Client: My target is a putative bacterial pterin-4-alpha-carbinolamine dehydratase: MRLSEAEVRERLKGLPGWTYTGGRIEKRYPFRAFTDGLAFVNRVAAIAEALDHHPDVLLQYGSVTLMCTTHSEKGVTEKDFELAARCELALAEE

The starting binder is this nanobody: QVQLQESGGGLVQAGGSLRLSCTTSGFTFRRYMISWFRQAPGEEREFVGAIFSGVSYTYYADSVKGRFTISRDNAKNTFYLQMNSLKTEDTAVYYCAADTRWRRTMLSAGAYDYWGQGTQVTVSS

In silico complex, binder last:
């Protein structure tokens, strides 16, 4: 179910660099090469498909931004945090 | 080569506490997740909680939230499950498991590619 703002902020302590704004959690990941960002996006996509829960993804020249929310709950849920935590694990692939 | 071994199980009275250990060996992965599952006789393995490597994020099943805490000691390659305020329904074999493939939800036992042998926890009334 939808988490309170206090619950979201407590859980964010375990996810460095993730922030809570506008009813979602998000993080911008810098990449030197555009193709490295794209490769990260593909790993994120595999995770999202496995969880049946998908982020908004912004791929830019020097970065990827992941934005997670649960639209059916109109806010952030535990699904968003699992997605975020697994995406952090995927970042280590190089 | 990769091995997980649980310890610390035993008999405890309801309301008591117990700490389980999961010692890992052969891990060369920086990116992995350790979870605890439990299985009562005749039941499927039930997710208890997880801790993600590389971040401090932990997650717990509703049935244990507030009573159980997962932690780790990197120097000893050991993960702990601290169980407080134990109830008779917590009686089960407890397993630690590792997910190194990162492609499945943490709640599904099928997501885990390495398992310990389990340790029995019995909570008496």
């Amino acid at each position: 179910m939808r988490l309170s703002e206090a619950e979201v902020r407590e859980r964010l302590k375990g996810l460095p660099g993730w922030t809570y704004t506008g009813g979602r959690i998000e993080k911008r990941y810098p990449f030197r090469a555009f193709t490295d960002g794209l490769a990260f996006v593909n790993r994120v996509a595999a995770i999202a498909e496995a969880l049946d829960h998908h982020p908004d993804v912004l791929l830019q020249y020097g970065s990827v931004t992941l934005m997670c929310t649960t639209h059916s709950e109109k806010g952030v849920t535990e699904k968003d945090f699992e997605l975020a935590a697994r995406c952090e694990l995927a970042l280590a692939e190089e | 080569q990769v091995q997980l071994q649980e310890s610390g199980g035993g008999l405890v009275q309801a309301g008591g506490s117990l700490r389980l250990s999961c010692t890992t060996s052969g891990f060369t992965f920086r990116r992995y997740m350790i979870s605890w599952f439990r299985q009562a006789p005749g039941e499927e393995r039930e997710f208890v909680g997880a801790i993600f490597s590389g971040v401090s994020y932990t997650y717990y099943a509703d049935s244990v939230k507030g009573r159980f805490t997962i932690s780790r000691d990197n120097a000893k390659n050991t993960f702990y499950l601290q169980m407080n305020s134990l109830k008779t329904e917590d009686t089960a074999v407890y397993y630690c498991a590792a997910d190194t493939r990162w492609r499945r939800t943490m709640l599904s036992a099928g997501a885990y590619d390495y398992w310990g042998q389990g340790t029995q926890v019995t909570v008496s009334s």

How does it sit on the target?

Consultant: It has no reliable placement, so its contacts can't be described. All structures and binding effects here are model predictions, with no assay behind them. Numbering runs sequentially along each chain, without an antibody scheme.

Client: Tell me if Y32V, M33W and T105N together compromise binding.

Consultant: Yes, predicted binding is compromised. The binder's CDR1 loses a ring at position 32 and gains a larger one at 33, while CDR3 trades a hydroxyl for an amide. Neither design is placed well enough to show why this hurts.

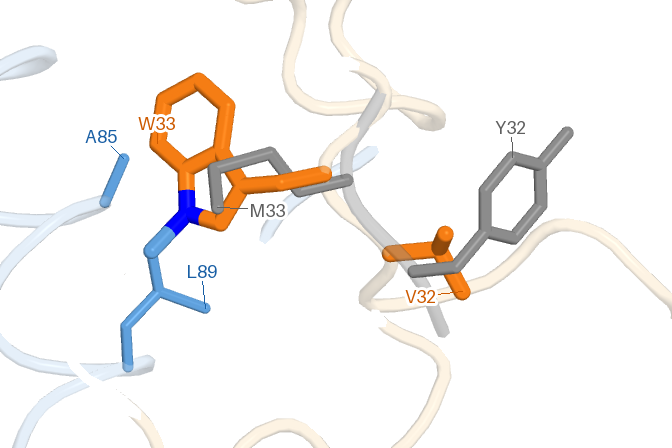
M33W and Y32V near target Ala85 and Leu89, with the old binder laid onto the new pose, old side chains gray, new ones orange and target residues blue. Dashes in these pictures mark polar contacts in a single prediction; the discussion ignores those that don't recur across predictions.

Client: Estimate whether Y57W improves, impairs or maintains binding.

Consultant: It is predicted to impair it. This CDR2 position stays aromatic but grows and loses its hydroxyl. The binder's placement remains uncertain.

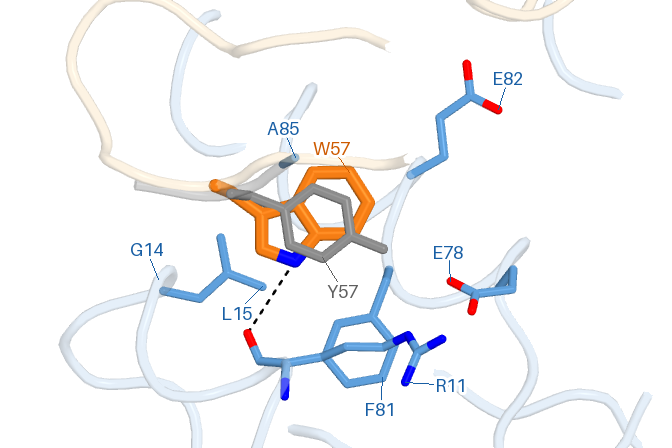
Y57W with target Arg11, Leu15, Glu78 and Phe81.

Client: Evaluate the effect of R103Y on affinity.

Consultant: Predicted affinity decreases. A flexible, positive CDR3 side chain becomes a neutral ring, but there are no dependable contacts to explain the loss.

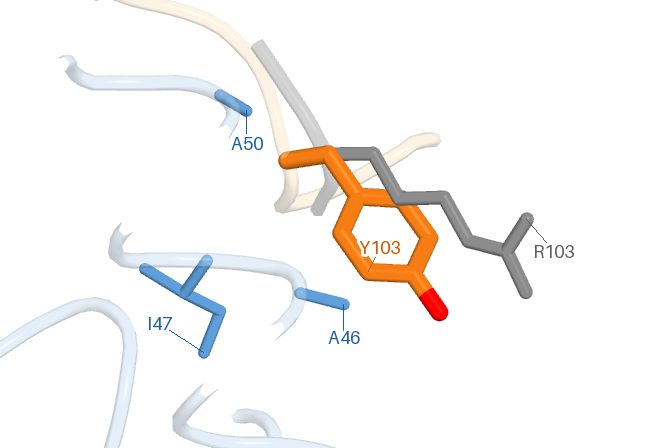
R103Y with target Ala46, Ile47 and Ala50.

Client: True or false: Y57H strengthens binding.

Consultant: False; modelled binding gets weaker. Histidine gives CDR2 a smaller, more polar ring, and the binder still finds no clear site.

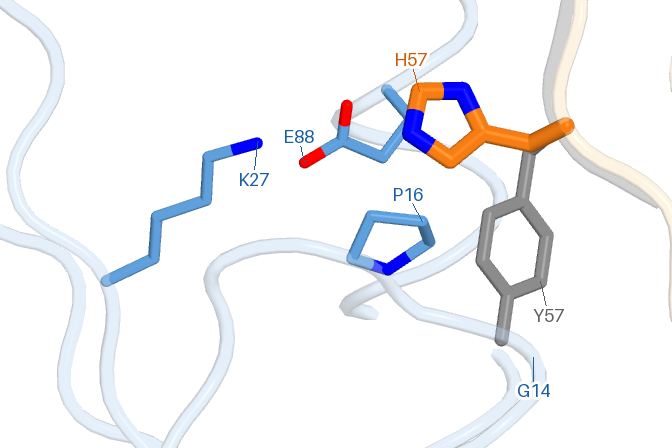
Y57H near target Gly14, Pro16, Lys27 and Glu88, with the old binder laid onto the new pose.

Client: Classify binding after R31Y, F52I and S56D as increased, decreased or unchanged.

Consultant: Decreased, by prediction. CDR1 loses a positive charge, while CDR2 loses a ring and gains an acid. Without a trustworthy pose, the cause stays open.

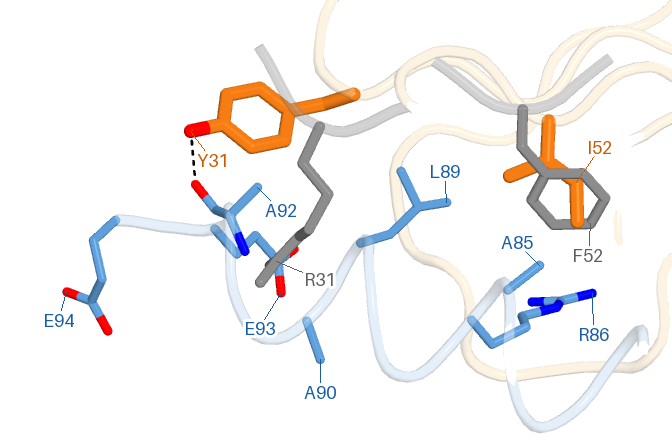
R31Y and F52I with target Arg86, Leu89 and Glu94.

Client: Tell me if F29S compromises binding.

Consultant: It doesn't; predicted binding is far stronger, making this the best design so far. The nanobody now takes a definite position, mainly against target helices, with Ser29 in CDR1 resting against target Glu94. Removing the bulky phenyl ring may let the loop settle, which could matter more than serine's own contact.

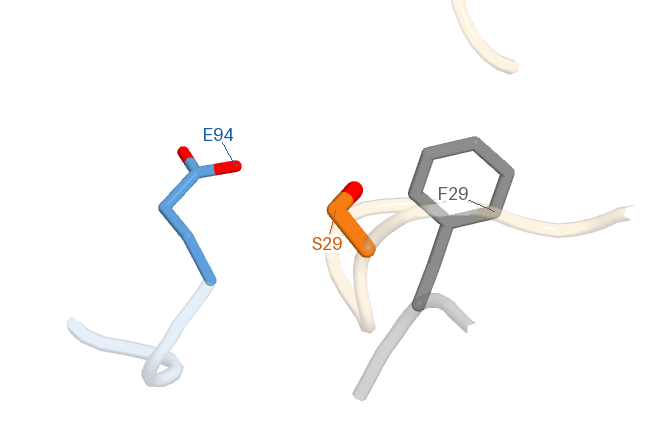
F29S with target Glu94.

Client: With F29S kept, estimate what M33E and T105K do.

Consultant: They are expected to impair binding greatly. Binder Met33 lies against target Arg86, and binder Thr105 hydrogen-bonds to target Glu82. The new charges look complementary to those partners, yet the mutant loses its defined pose, suggesting that charge matching alone is insufficient here.

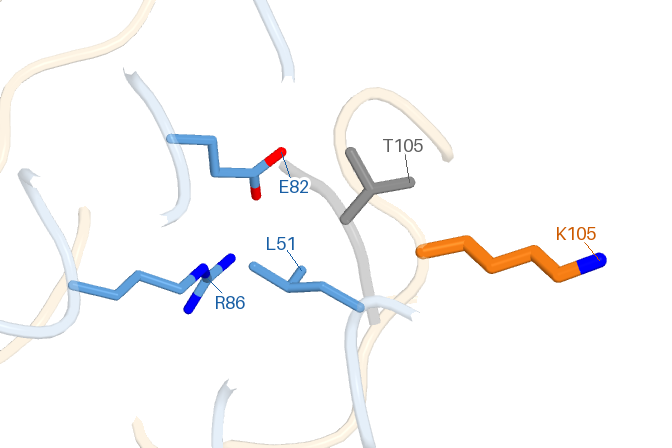
T105K laid onto the earlier pose, near target Leu51, Glu82 and Arg86.

Client: Evaluate R31P, S53T and M106G together.

Consultant: Computed affinity falls sharply. Beforehand, binder Arg31 forms a salt bridge with target Glu94, binder Ser53 grazes target Leu89, and binder Met106 holds target Glu82 through packing and a backbone hydrogen bond. Proline removes the charge and glycine the packing side chain. Either could explain why the mutant can't be placed reliably.

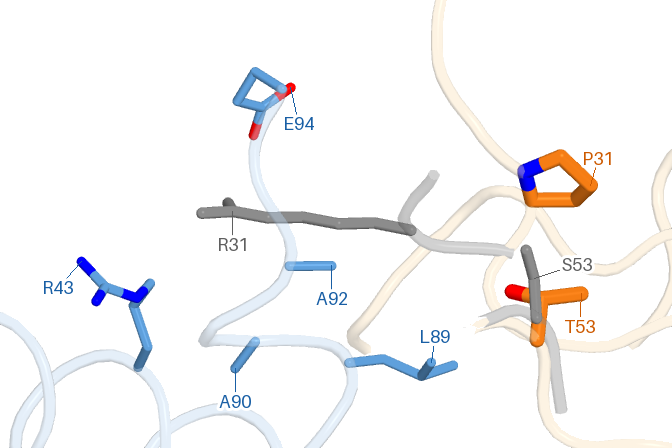
R31P and S53T laid onto the earlier pose, near target Arg43, Leu89 and Glu94.

Client: True or false: Y57L, D99R and R104F strengthen binding.

Consultant: False; predicted binding gets much weaker. Binder Tyr57 nestles among target Arg11, Gly14, Leu15, Phe81 and Ala85. Binder Asp99 and Arg104 engage target Arg86 through a salt bridge and a backbone hydrogen bond, respectively. The mutant's pose is unresolved, perhaps because leucine fills the tyrosine's site poorly or the reversed charge repels Arg86.

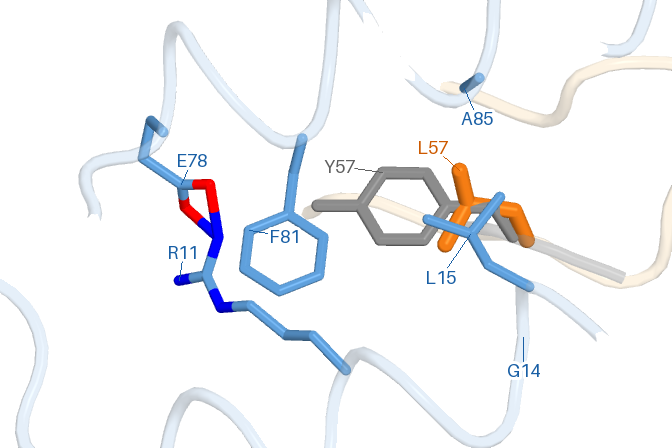
Y57L laid onto the earlier pose, near target Arg11, Leu15 and Phe81.

Client: Classify the effect of D99A, R104Q and M106H.

Consultant: Greatly decreased binding is predicted, with no settled pose. Alanine cannot keep the salt bridge to target Arg86, and histidine replaces the flexible methionine beside target Glu82. Both are plausible costs, though no substitution is isolated.

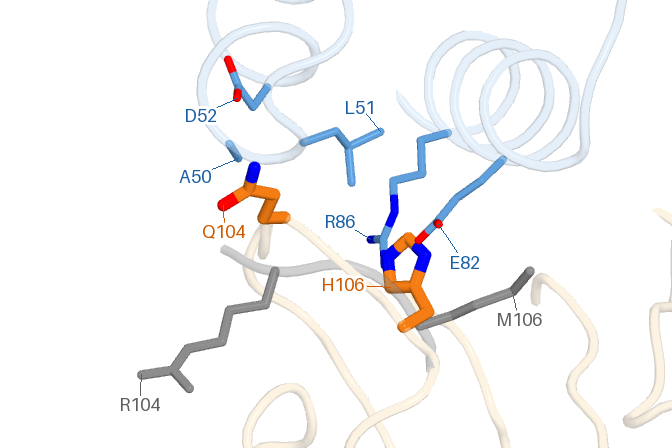
M106H and R104Q laid onto the earlier pose, near target Leu51, Glu82 and Arg86.

Client: Tell me if R31K compromises binding.

Consultant: Yes, modelled binding is compromised. Binder Arg31 both packs against and pairs with target Glu94, whereas lysine forms a salt bridge with target Glu93. The charge survives, so the lost packing may be the cost in this setting.

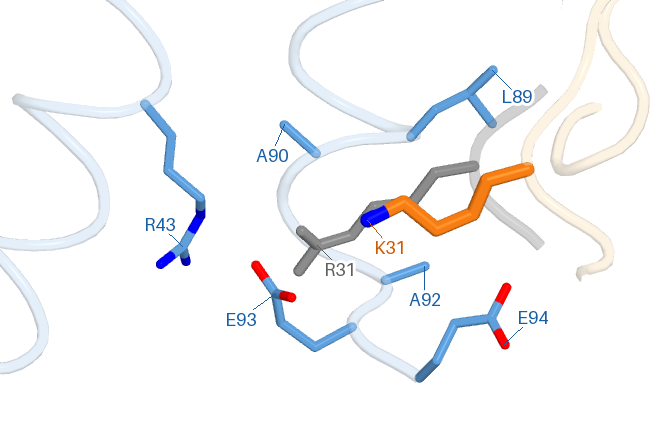
R31K with target Glu93 and Glu94.

Client: Estimate the effect of R30H, R103H and M106F.

Consultant: They are predicted to impair binding severely. Binder Arg30 only brushes target Leu89, Ala92 and Glu93, as binder Arg103 does target Ala50, while binder Met106 is firmly engaged with target Glu82. A rigid ring may fit badly there, or lost positive charge may matter near these acids. The mutant's placement is too uncertain to tell.

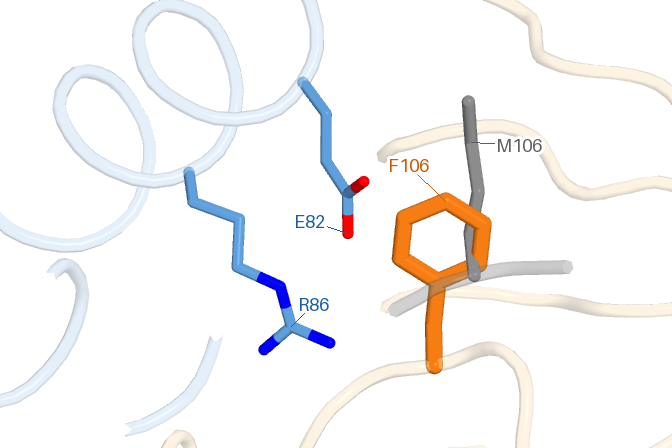
M106F with target Glu82 and Arg86.

Client: Evaluate S53G with G54A.

Consultant: Predicted affinity increases, and this becomes the best design so far. In CDR2, position 53 gives up its faint contact with target Leu89, while Ala54 skims target Ala92 as well as Leu89. Binder Val55 now packs against that leucine, and binder Arg31 against target Ala90. Shifting the flexible glycine may help the loop lie closer.

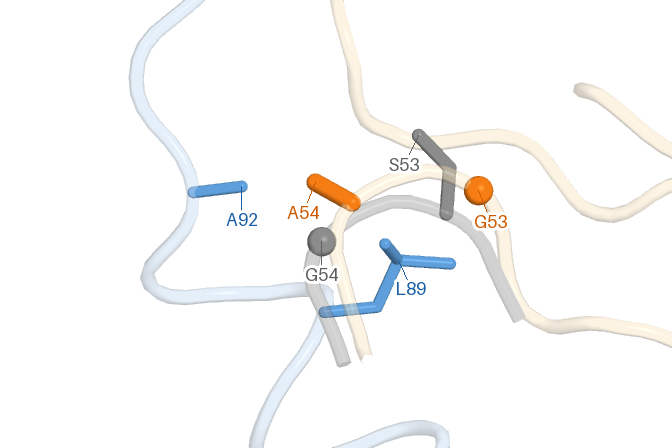
G54A and S53G with target Leu89 and Ala92.

Client: True or false: adding R31K and Y57P strengthens binding.

Consultant: False; computed binding gets far weaker, and the pose becomes unreliable. Binder Arg31 hydrogen-bonds to the target backbone at Ala90 and Ala92, which lysine may not reproduce. Binder Tyr57 supplements its packing with hydrogen bonds to target Arg11, Glu78 and the Gly14 backbone. Proline lacks the aromatic ring, hydroxyl and backbone NH, making it a plausible culprit.

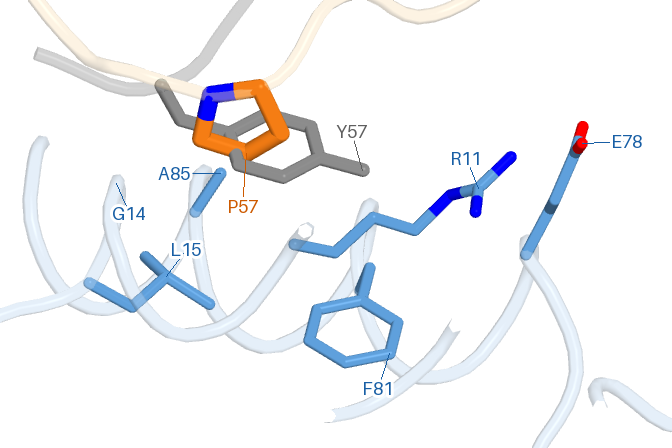
Y57P with target Arg11, Gly14, Glu78 and Phe81.

Client: Classify the effect of M33V.

Consultant: Predicted binding is increased, so M33V is carried forward. Methionine presses on target Arg86, whereas the shorter valine just reaches it and target Leu89. Binder Trp102 gains packing on Arg86, although binder Arg104 loses its backbone hydrogen bond there. Valine may make room for the tryptophan.

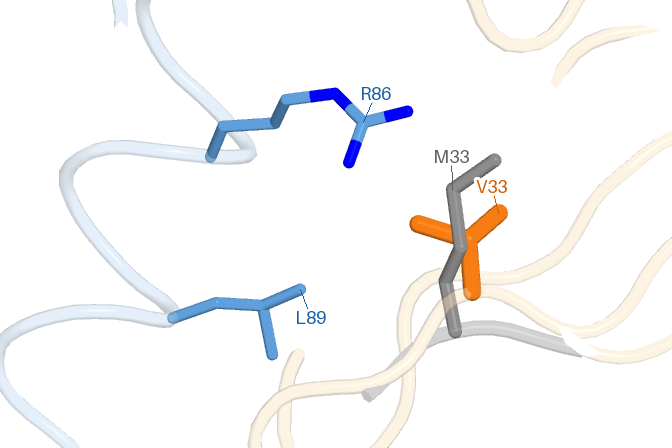
M33V with target Arg86 and Leu89.

Client: Tell me if S29E compromises binding.

Consultant: No, predicted binding is about the same, and the best design so far keeps Ser29. That serine now has no lasting target contact. Glutamate sits near the like-charged target Glu94, but binder Arg31 gains packing on target Leu89, possibly offsetting the repulsion.

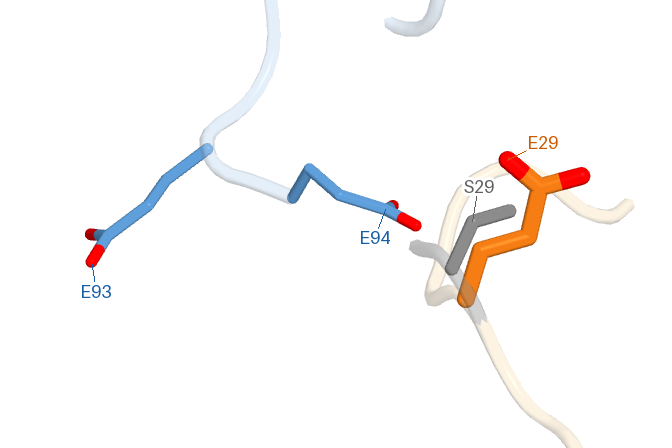
S29E with target Glu93 and Glu94.

Client: Estimate whether W102I improves, impairs or maintains binding.

Consultant: It is expected to impair it. Trp102 in CDR3 spans target Ile47, Arg86, Leu89 and Ala90, while isoleucine reaches only Ile47 and Arg86. This patch seems to need a broad hydrophobic surface.

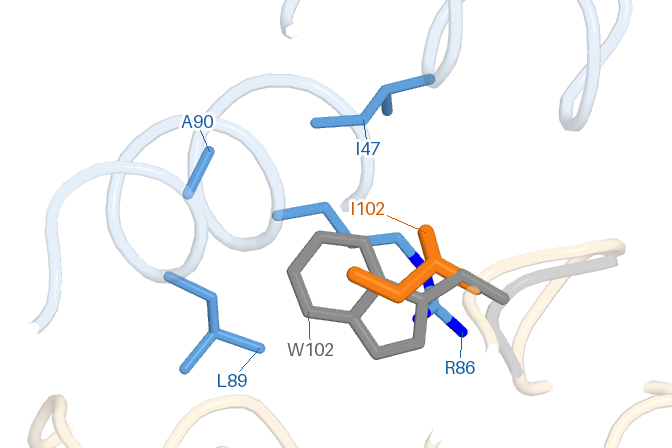
W102I with target Ile47, Arg86, Leu89 and Ala90.

Client: Evaluate R31K, T100V and R104G together.

Consultant: Predicted affinity increases, and all are kept. Binder Arg31 at this stage lies near target Arg43, a like charge. Lysine instead packs against target Leu89, Ala90 and Glu94, hydrogen-bonds to the Ala90 backbone and forms a salt bridge with Glu94. In CDR3, position 100 still has no steady partner, and 104 keeps its light contacts. Lysine's fit may explain the gain, but R31K alone fares worse in an earlier background, so it cannot take sole credit.

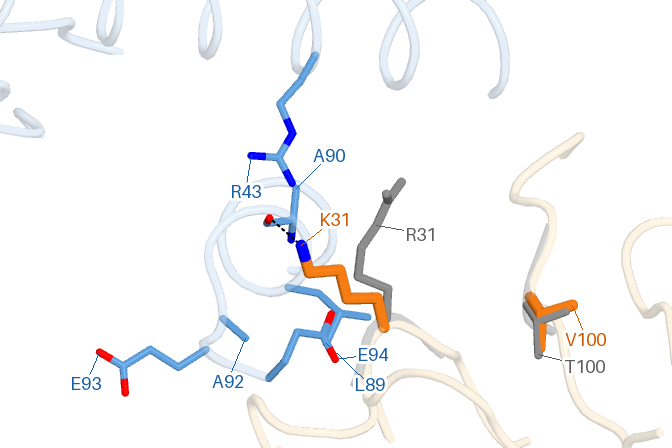
R31K and T100V with target Arg43, Leu89, Ala90 and Glu94.

Client: Which design is best overall?

Consultant: The one carrying F29S, R31K, M33V, S53G, G54A, T100V and R104G. It has a confidently modelled interface and is predicted to bind far better than the start: QVQLQESGGGLVQAGGSLRLSCTTSGFTSRKYVISWFRQAPGEEREFVGAIFGAVSYTYYADSVKGRFTISRDNAKNTFYLQMNSLKTEDTAVYYCAADVRWRGTMLSAGAYDYWGQGTQVTVSS

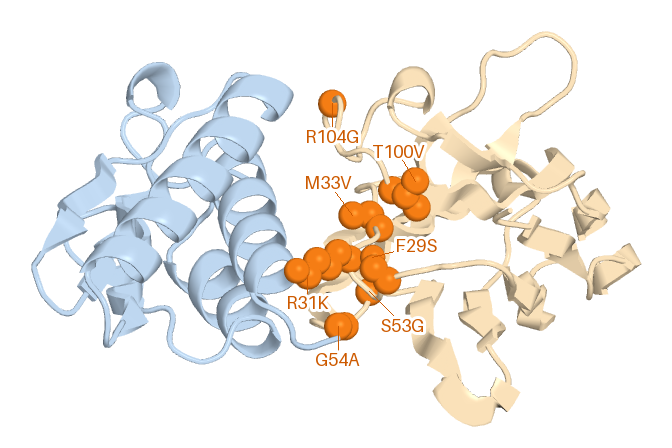
The whole final complex, with the target pale blue, the binder pale orange and side chains that differ from the start as orange spheres.

Client: What does this target want from a binder?

Consultant: The predictions favor aromatic side chains against its helices. On the binder, that means Tyr57 in the target site around Arg11, Leu15 and Phe81, Phe52 over target Ala85 and Leu89, and Trp102 across target Ile47 and Ala90.

They also favor polar partners for the target's charges: binder Asp99 for Arg86, binder Thr105 and the Met106 backbone for Glu82, and a positive residue at binder position 31 for Glu94. Whether lysine or arginine suits that position appears to depend on the surrounding loops.

Small binder residues seem to help those loops fit, notably Ser29, Val33 and the Gly53–Ala54 pair. The predictions argue against phenylalanine at 29, shrinking Trp102 or replacing Tyr57, even with tryptophan or histidine. Changes to Asp99, Thr105 or Met106 also look risky, though that evidence comes only from combined substitutions.